# Side-chain substitutions in a minibinder against a FeoA-like protein

The target is a ferrous iron transporter FeoA-like domain-containing protein, possibly just one domain of it.

Target sequence: MTAASLSYPLAMARTGEQVRIIGLAGGRSVDQRLTDFGLAIGSTVRVVHNPMTGPMIVAVHESRVSLGMGMAQKMTVEPLEK

The site combines target strands, including I57 and R64 through L67, with helices bearing V30, R33, F37, G70, M71 and K74, and loop residues such as P55 and G68. The binder is a 74-residue minibinder.

Starting sequence: MIYEKTLEGYRFRIEIEVTPSGKIVIIFVSLLDENGNVVEELIIIMATPEFPGFTDDELEDLMREVIKIYKESQ

Structure prediction before any mutation:
């Protein structure tokens, strides 16, 4: 396993993947509001739809969240094992 | 900003929030039941410069997507 290559931007996750957020690019001012939706380091999300050319939709707990490309590129994820 | 809108007999609550940092816009498109409880919801999160506001048509498309998701979950 090439552990250094396992993480990637959420924007690159494909439809159907489950991933865990391991990084939030935003420097020292990570918006607390995102963590209220479960978009925090350690959280898991499932990619419901990613067209790769525009906003993607993820499932976070019981919610559907559409993320703009800029936001999805700022979230670093790793794939979940079962 | 919070307001209600109806589409095809479905009642929605729309909320648009800019986070304290000013960098992020969060939009809630929430389908309500007859008691005002949220039964399905799409949350849109984007960088503030990426959000020019919704046209009426864009908002209606989002509301239809929520209706579709809700119907598929029944």
């Amino acid at each position: 396993m090439t552990a250094a290559s396992l993480s990637y931007p959420l924007a690159m996750a494909r439809t159907g993947e489950q991933v865990r957020i391991i990084g939030l690019a935003g420097g020292r001012s990570v918006d607390q509001r995102l963590t209220d939706f479960g978009l925090a380091i350690g959280s898991t999300v499932r990619v419901v739809h990613n067209p790769m050319t525009g906003p993607m939709i993820v499932a976070v707990h019981e919610s559907r969240v559409s993320l703009g490309m800029g936001m999805a590129q700022k979230m670093t994820v790793e794939p979940l094992e079962k | 900003m919070i307001y209600e809108k109806t589409l095809e007999g479905y009642r929605f609550r729309i909320e648009i929030e800019v986070t304290p940092s000013g960098k992020i816009v969060i939009i809630f498109v929430s389908l309500l039941d007859e008691n005002g409880n949220v039964v399905e919801e799409l949350i849109i999160i984007m960088a503030t410069p990426e959000f020019p506001g919704f046209t009426d048509d864009e908002l209606e498309d989002l509301m239809r997507e929520v209706i579709k998701i809700y119907k598929e979950s029944q």

Every structure and binding outcome here is a computational prediction, and none comes from an assay. Each step modifies the running best, initially the starting design, and only improvements are carried forward.

## Step 1: E50N

Q: The starting design has no reliably placed complex, so its contacts are unknown. What happens when E50, in the binder's first helix, becomes asparagine?

A: Predicted binding is reduced, and placement stays uncertain. Glutamate's charge or reach may matter.

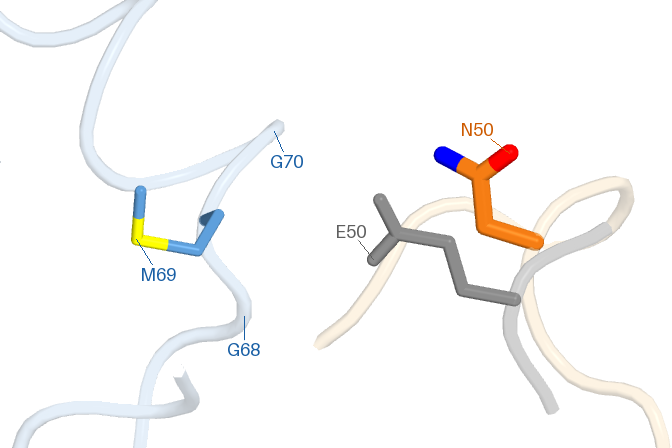
E50N near target G68, M69 and G70, with the old side chain gray, the new one orange and target residues blue. These views use one predicted model apiece and draw its polar contacts as dashes; the description keeps to bonds found in a majority of the models.

## Step 2: I45S

Q: How does a small, polar serine fare in place of I45, on the binder's fourth strand?

A: Computed binding goes down. Neither complex can be trusted for contacts, but lost hydrophobic surface is a plausible cost.

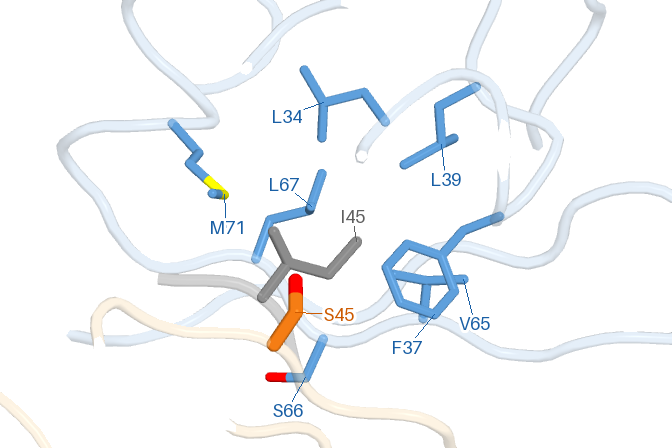
I45S with target residues including F37, V65, L67 and M71.

## Step 3: A47G

Q: Further along that strand, what does removing the methyl group of A47 do?

A: Predicted binding is essentially unchanged, and alanine stays. With docking still unresolved, we can only infer that the methyl contributes little.

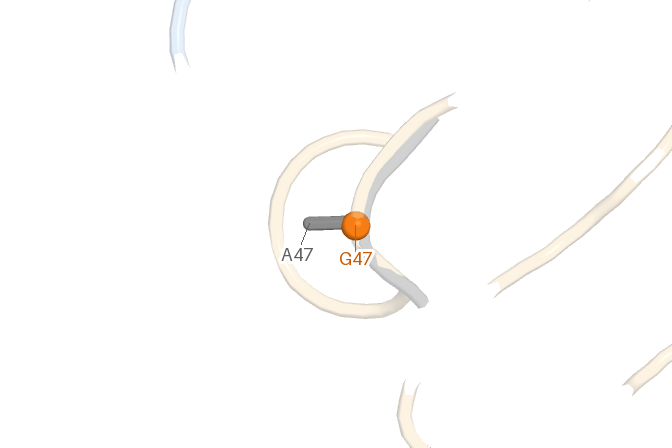
A47G, with no target residue near enough to draw.

## Step 4: I43W

Q: What if I43, also on the binder's fourth strand, grows into tryptophan?

A: This is expected to hurt. The large ring may be hard to accommodate, though there is no dependable complex to check.

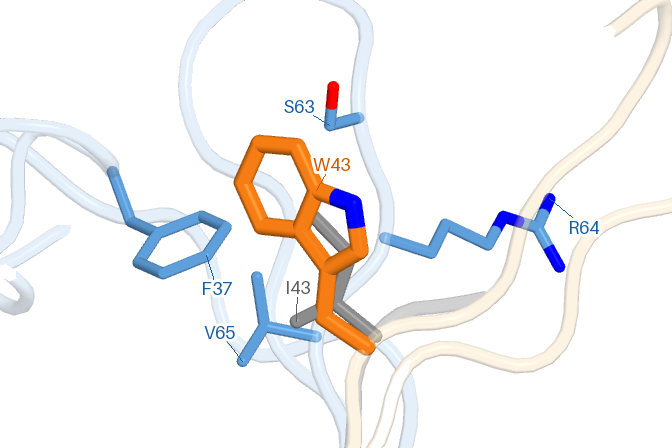
I43W beside target F37, S63, R64 and V65.

## Step 5: E17S

Q: On the binder's second strand, what follows from trading E17 for serine?

A: Predicted affinity is lower. The binder's position remains unsettled, so contacts offer no explanation.

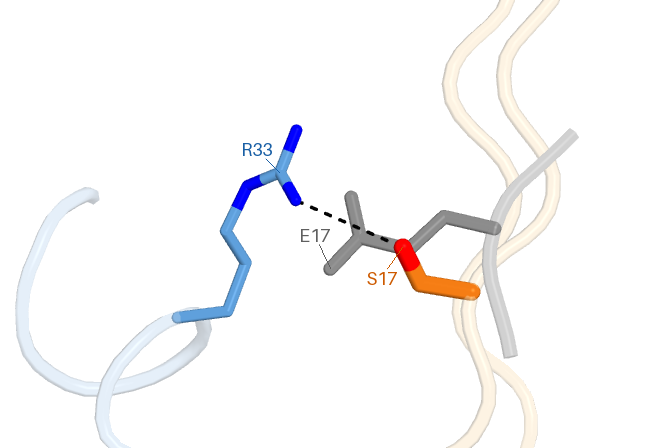
E17S and target R33.

## Step 6: I69F

Q: Binder I69 lies in the second helix, its partners unknown. What does an aromatic ring do there?

A: Predicted binding is improved, and I69F enters the running best. The complex is now well defined, with F69 against target R64. A flat ring may suit arginine's long chain and planar charged end.

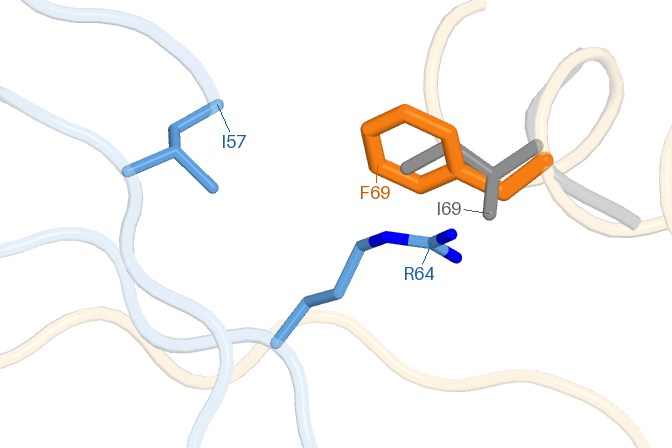
I69F with target I57 and R64.

## Step 7: I24D

Q: I24, on the binder's third strand, rests against target L34 and M71. What if it becomes aspartate?

A: The substitution is computed to be unfavorable, and the binder loses its clear placement. A carboxylate probably sits poorly among those nonpolar side chains.

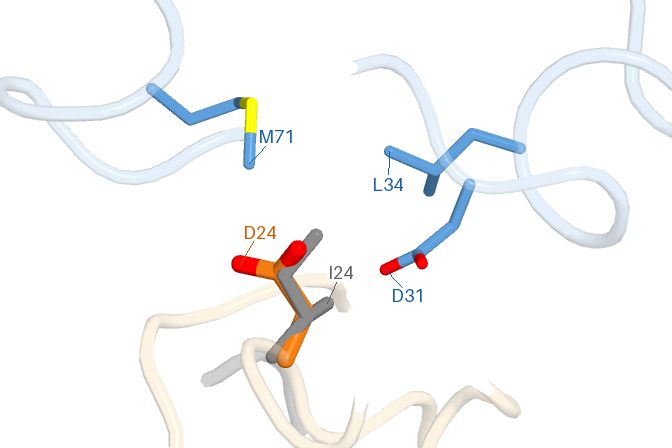
I24D near target D31, L34 and M71.

## Step 8: I26A

Q: On the same strand, I26 contacts target R33 and F37. How does trimming it to alanine turn out?

A: Computed binding goes down sharply, leaving no reliable complex. Alanine is likely too short to cover F37 and the hydrocarbon stem of R33.

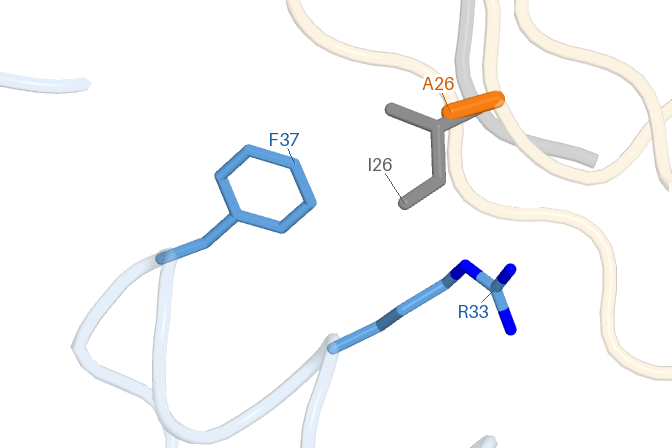
I26A beside target R33 and F37.

## Step 9: I43T

Q: Binder I43 touches target F37 and V65, while its backbone hydrogen-bonds to those of target R64 and S66. What does threonine change?

A: Predicted binding is about the same, so isoleucine stays. T43 loses V65 but retains F37 and the backbone bonds. Its similar beta-branched shape may preserve the strand pairing.

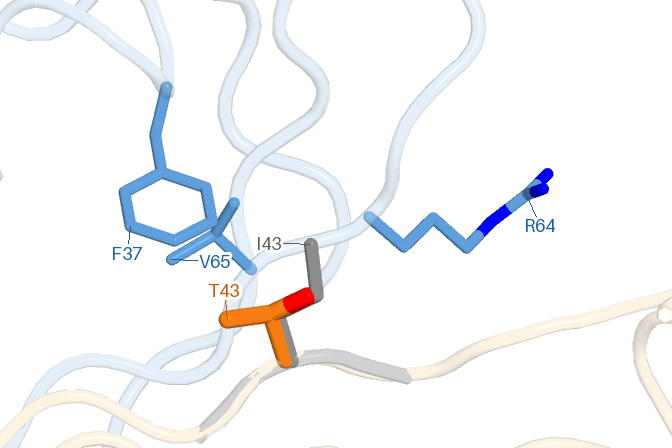
I43T with target F37, R64 and V65.

## Step 10: E40A, I43V and E50M

Q: On the binder's fourth strand, E40 forms a salt bridge with target R64, and I43 meets target F37 and V65. Binder E50 hydrogen-bonds to the backbone of target G70. What if they become alanine, valine and methionine, respectively?

A: Predicted affinity is lower, and docking becomes uncertain. Losing the glutamates' polar interactions could be responsible, but the substitutions cannot be judged separately.

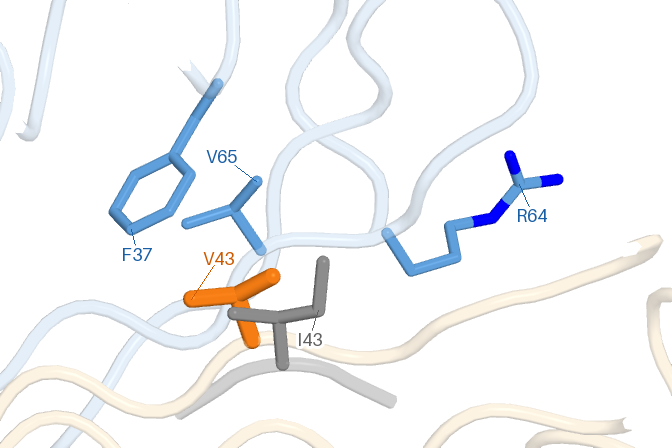
I43V with target F37, R64 and V65.

## Step 11: A47L

Q: Binder A47 only grazes target M71. What does leucine do here?

A: Predicted binding is greatly improved, and A47L joins the running best. L47 reaches target G70, M71 and K74. It probably fills space that alanine leaves open, consistent with glycine making little difference earlier.

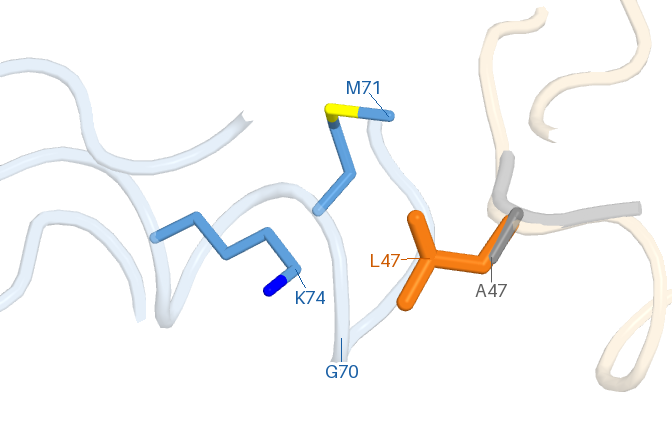
A47L near target G70, M71 and K74.

## Step 12: F69L

Q: Binder F69 lies against target R64. How does leucine compare?

A: Computed binding goes down. L69 makes only glancing contact with R64. Since isoleucine also trails phenylalanine, the ring seems to offer more than hydrophobicity alone.

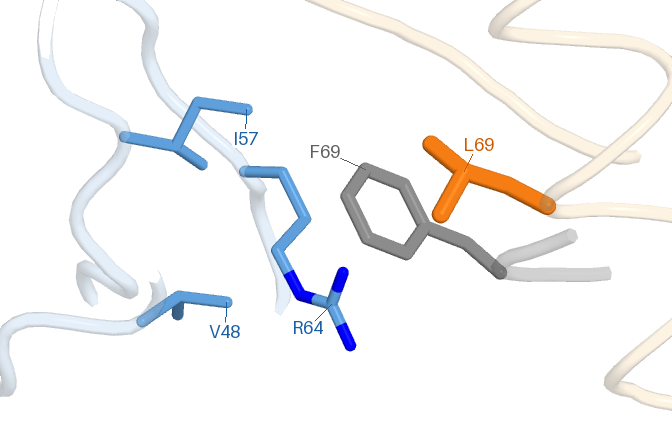
F69L with target V48, I57 and R64.

## Step 13: E17V, S21N and F28S

Q: Binder E17 lies along target R33 and forms a salt bridge with it, loop residue S21 has no lasting target contact, and third-strand F28 meets target F37. What comes of valine, asparagine and serine in their places?

A: Predicted affinity is much lower. V17 merely brushes R33, and neither N21 nor S28 holds a target contact, although binder I43 gains target V65. The lost charge pair and aromatic packing are likely causes, in unknown proportion.

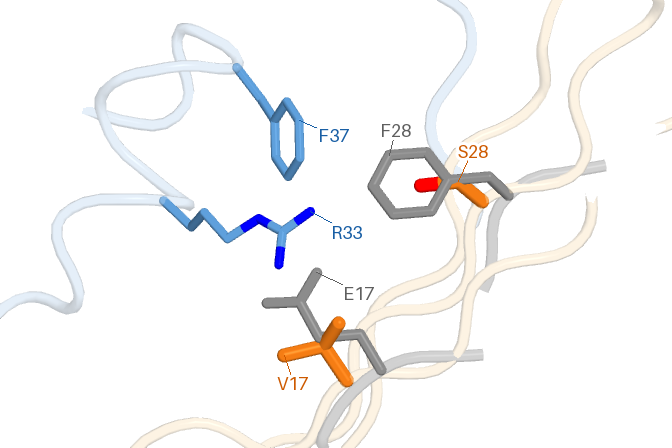
E17V and F28S with target R33 and F37.

## Step 14: I26F, L47Q and E50Y

Q: Binder I26 contacts target R33 and F37, binder L47 covers target G70, M71 and K74, and binder E50 bonds to the G70 backbone. What if they become phenylalanine, glutamine and tyrosine?

A: Together they are computed to be strongly unfavorable. F26 adds target V30. Q47 keeps G70 and bonds to the M71 backbone but gives up packing against M71 and K74, while Y50 has no steady partner. Binder I45 also loses its backbone bond to target G68, suggesting a shifted interface that cannot be pinned on any single substitution.

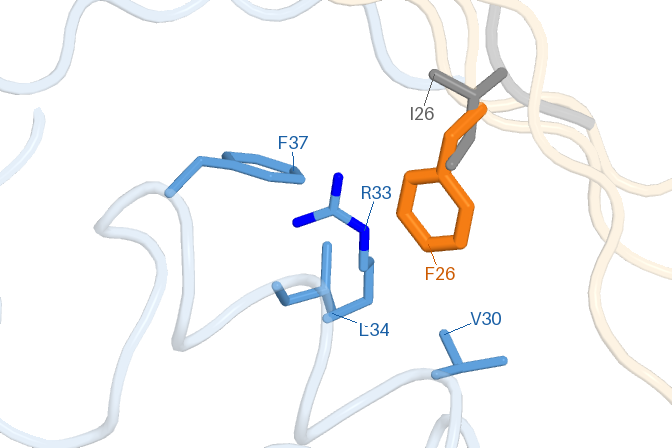
I26F among target V30, R33, L34 and F37.

## Step 15: I44V

Q: I44, on the binder's fourth strand, sits against target S66. Does shortening it to valine matter?

A: It is expected to help, and V44 is carried forward. Valine still touches S66, so the contacts do not explain the gain.

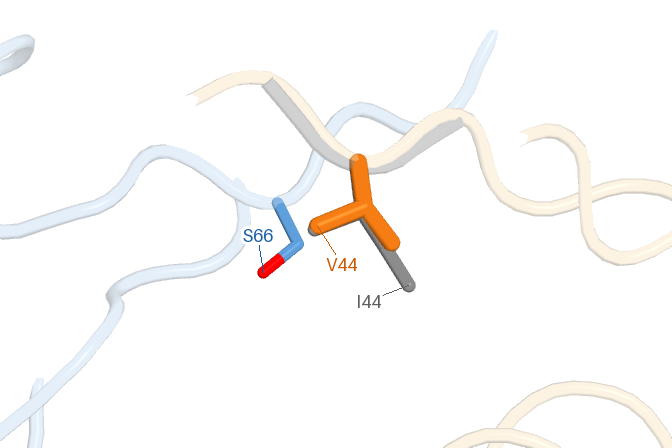
I44V beside target S66.

## Step 16: L62Q

Q: L62, in the binder's second helix, has no persistent target contact. What happens with glutamine?

A: Predicted affinity is higher, and the running best takes Q62. It hydrogen-bonds to target S66, while binder L42 gains target I57 and binder I24 loses target D31. The amide plausibly supplies a polar partner that leucine cannot.

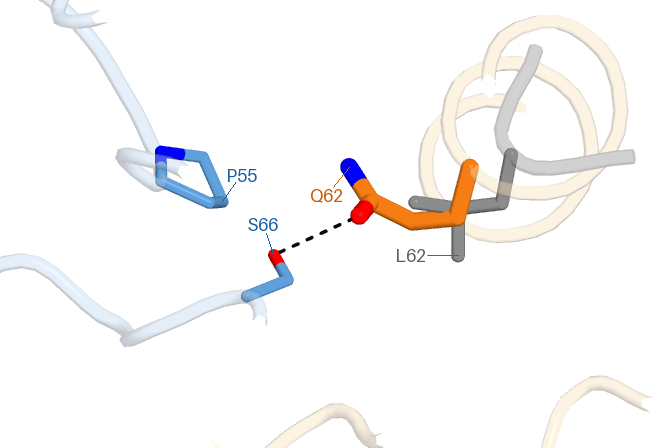
L62Q with target P55 and S66.

## Step 17: T19E, V29I and I43T

Q: Binder loop residue T19 touches target R33, and third-strand V29 has no regular target partner. Binder I43 meets target F37 and pairs with the backbone of target R64 and S66. How do glutamate, isoleucine and threonine fare there?

A: Computed binding goes up, and all three are kept. E19 adds a salt bridge to R33, I29 still lacks steady contact, and T43 retains F37 and the S66 bond but not the R64 bond.

Nearby, binder E17 loses its bridge to R33, and binder I26 leaves R33 and F37. Binder I24, V44 and L47 gain target R33, P55 and V30, respectively. The new charge pair may contribute, but T19E is never tested alone.

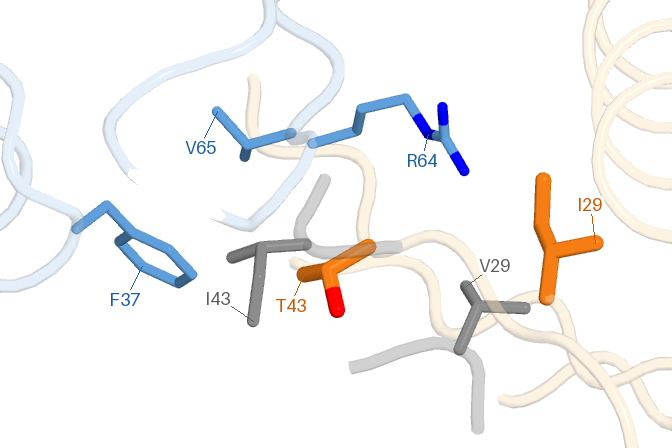
I43T and V29I with target F37, R64 and V65.

## What this target wants from a binder

The overall best carries T19E, V29I, I43T, I44V, A47L, L62Q and I69F. Its predicted binding is greatly improved over the start, and its interface is modelled with confidence.

Final sequence: MIYEKTLEGYRFRIEIEVEPSGKIVIIFISLLDENGNVVEELTVIMLTPEFPGFTDDELEDQMREVIKFYKESQ

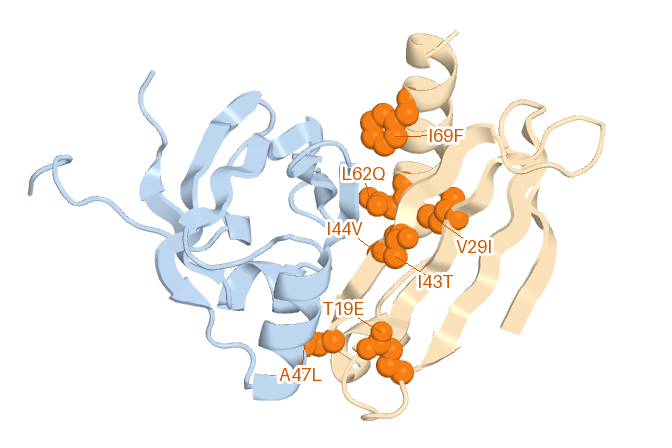
The final complex, with the target pale blue, the binder pale orange and side chains that differ from the start as orange spheres.

The predictions favor a binder strand paired with the target's backbone, here through T43 and I45 bonding to target S66, and I45 to target G68. Along it they favor hydrophobic I45, compact V44 and especially L47, which reaches target V30, M71 and K74. Position 43 accepts isoleucine or threonine. On the neighboring strand, nonpolar I24 also covers target V30 and M71.

In the binder's second helix, they favor aromatic F69 against target R64 and polar Q62 bonding to target S66 and the P55 backbone. Binder D61 and E65 bond to target H49, though neither is varied. Elsewhere, the favored design places a glutamate beside target R33 and directs binder E50 at the backbone of target M69 through M71.

The predictions disfavor aspartate at binder position 24, alanine at 26, tryptophan at 43, serine at 17 or 45, asparagine at 50, and leucine or isoleucine at 69. Evidence for keeping binder F28 and E40 is weaker, because each is replaced only alongside other substitutions.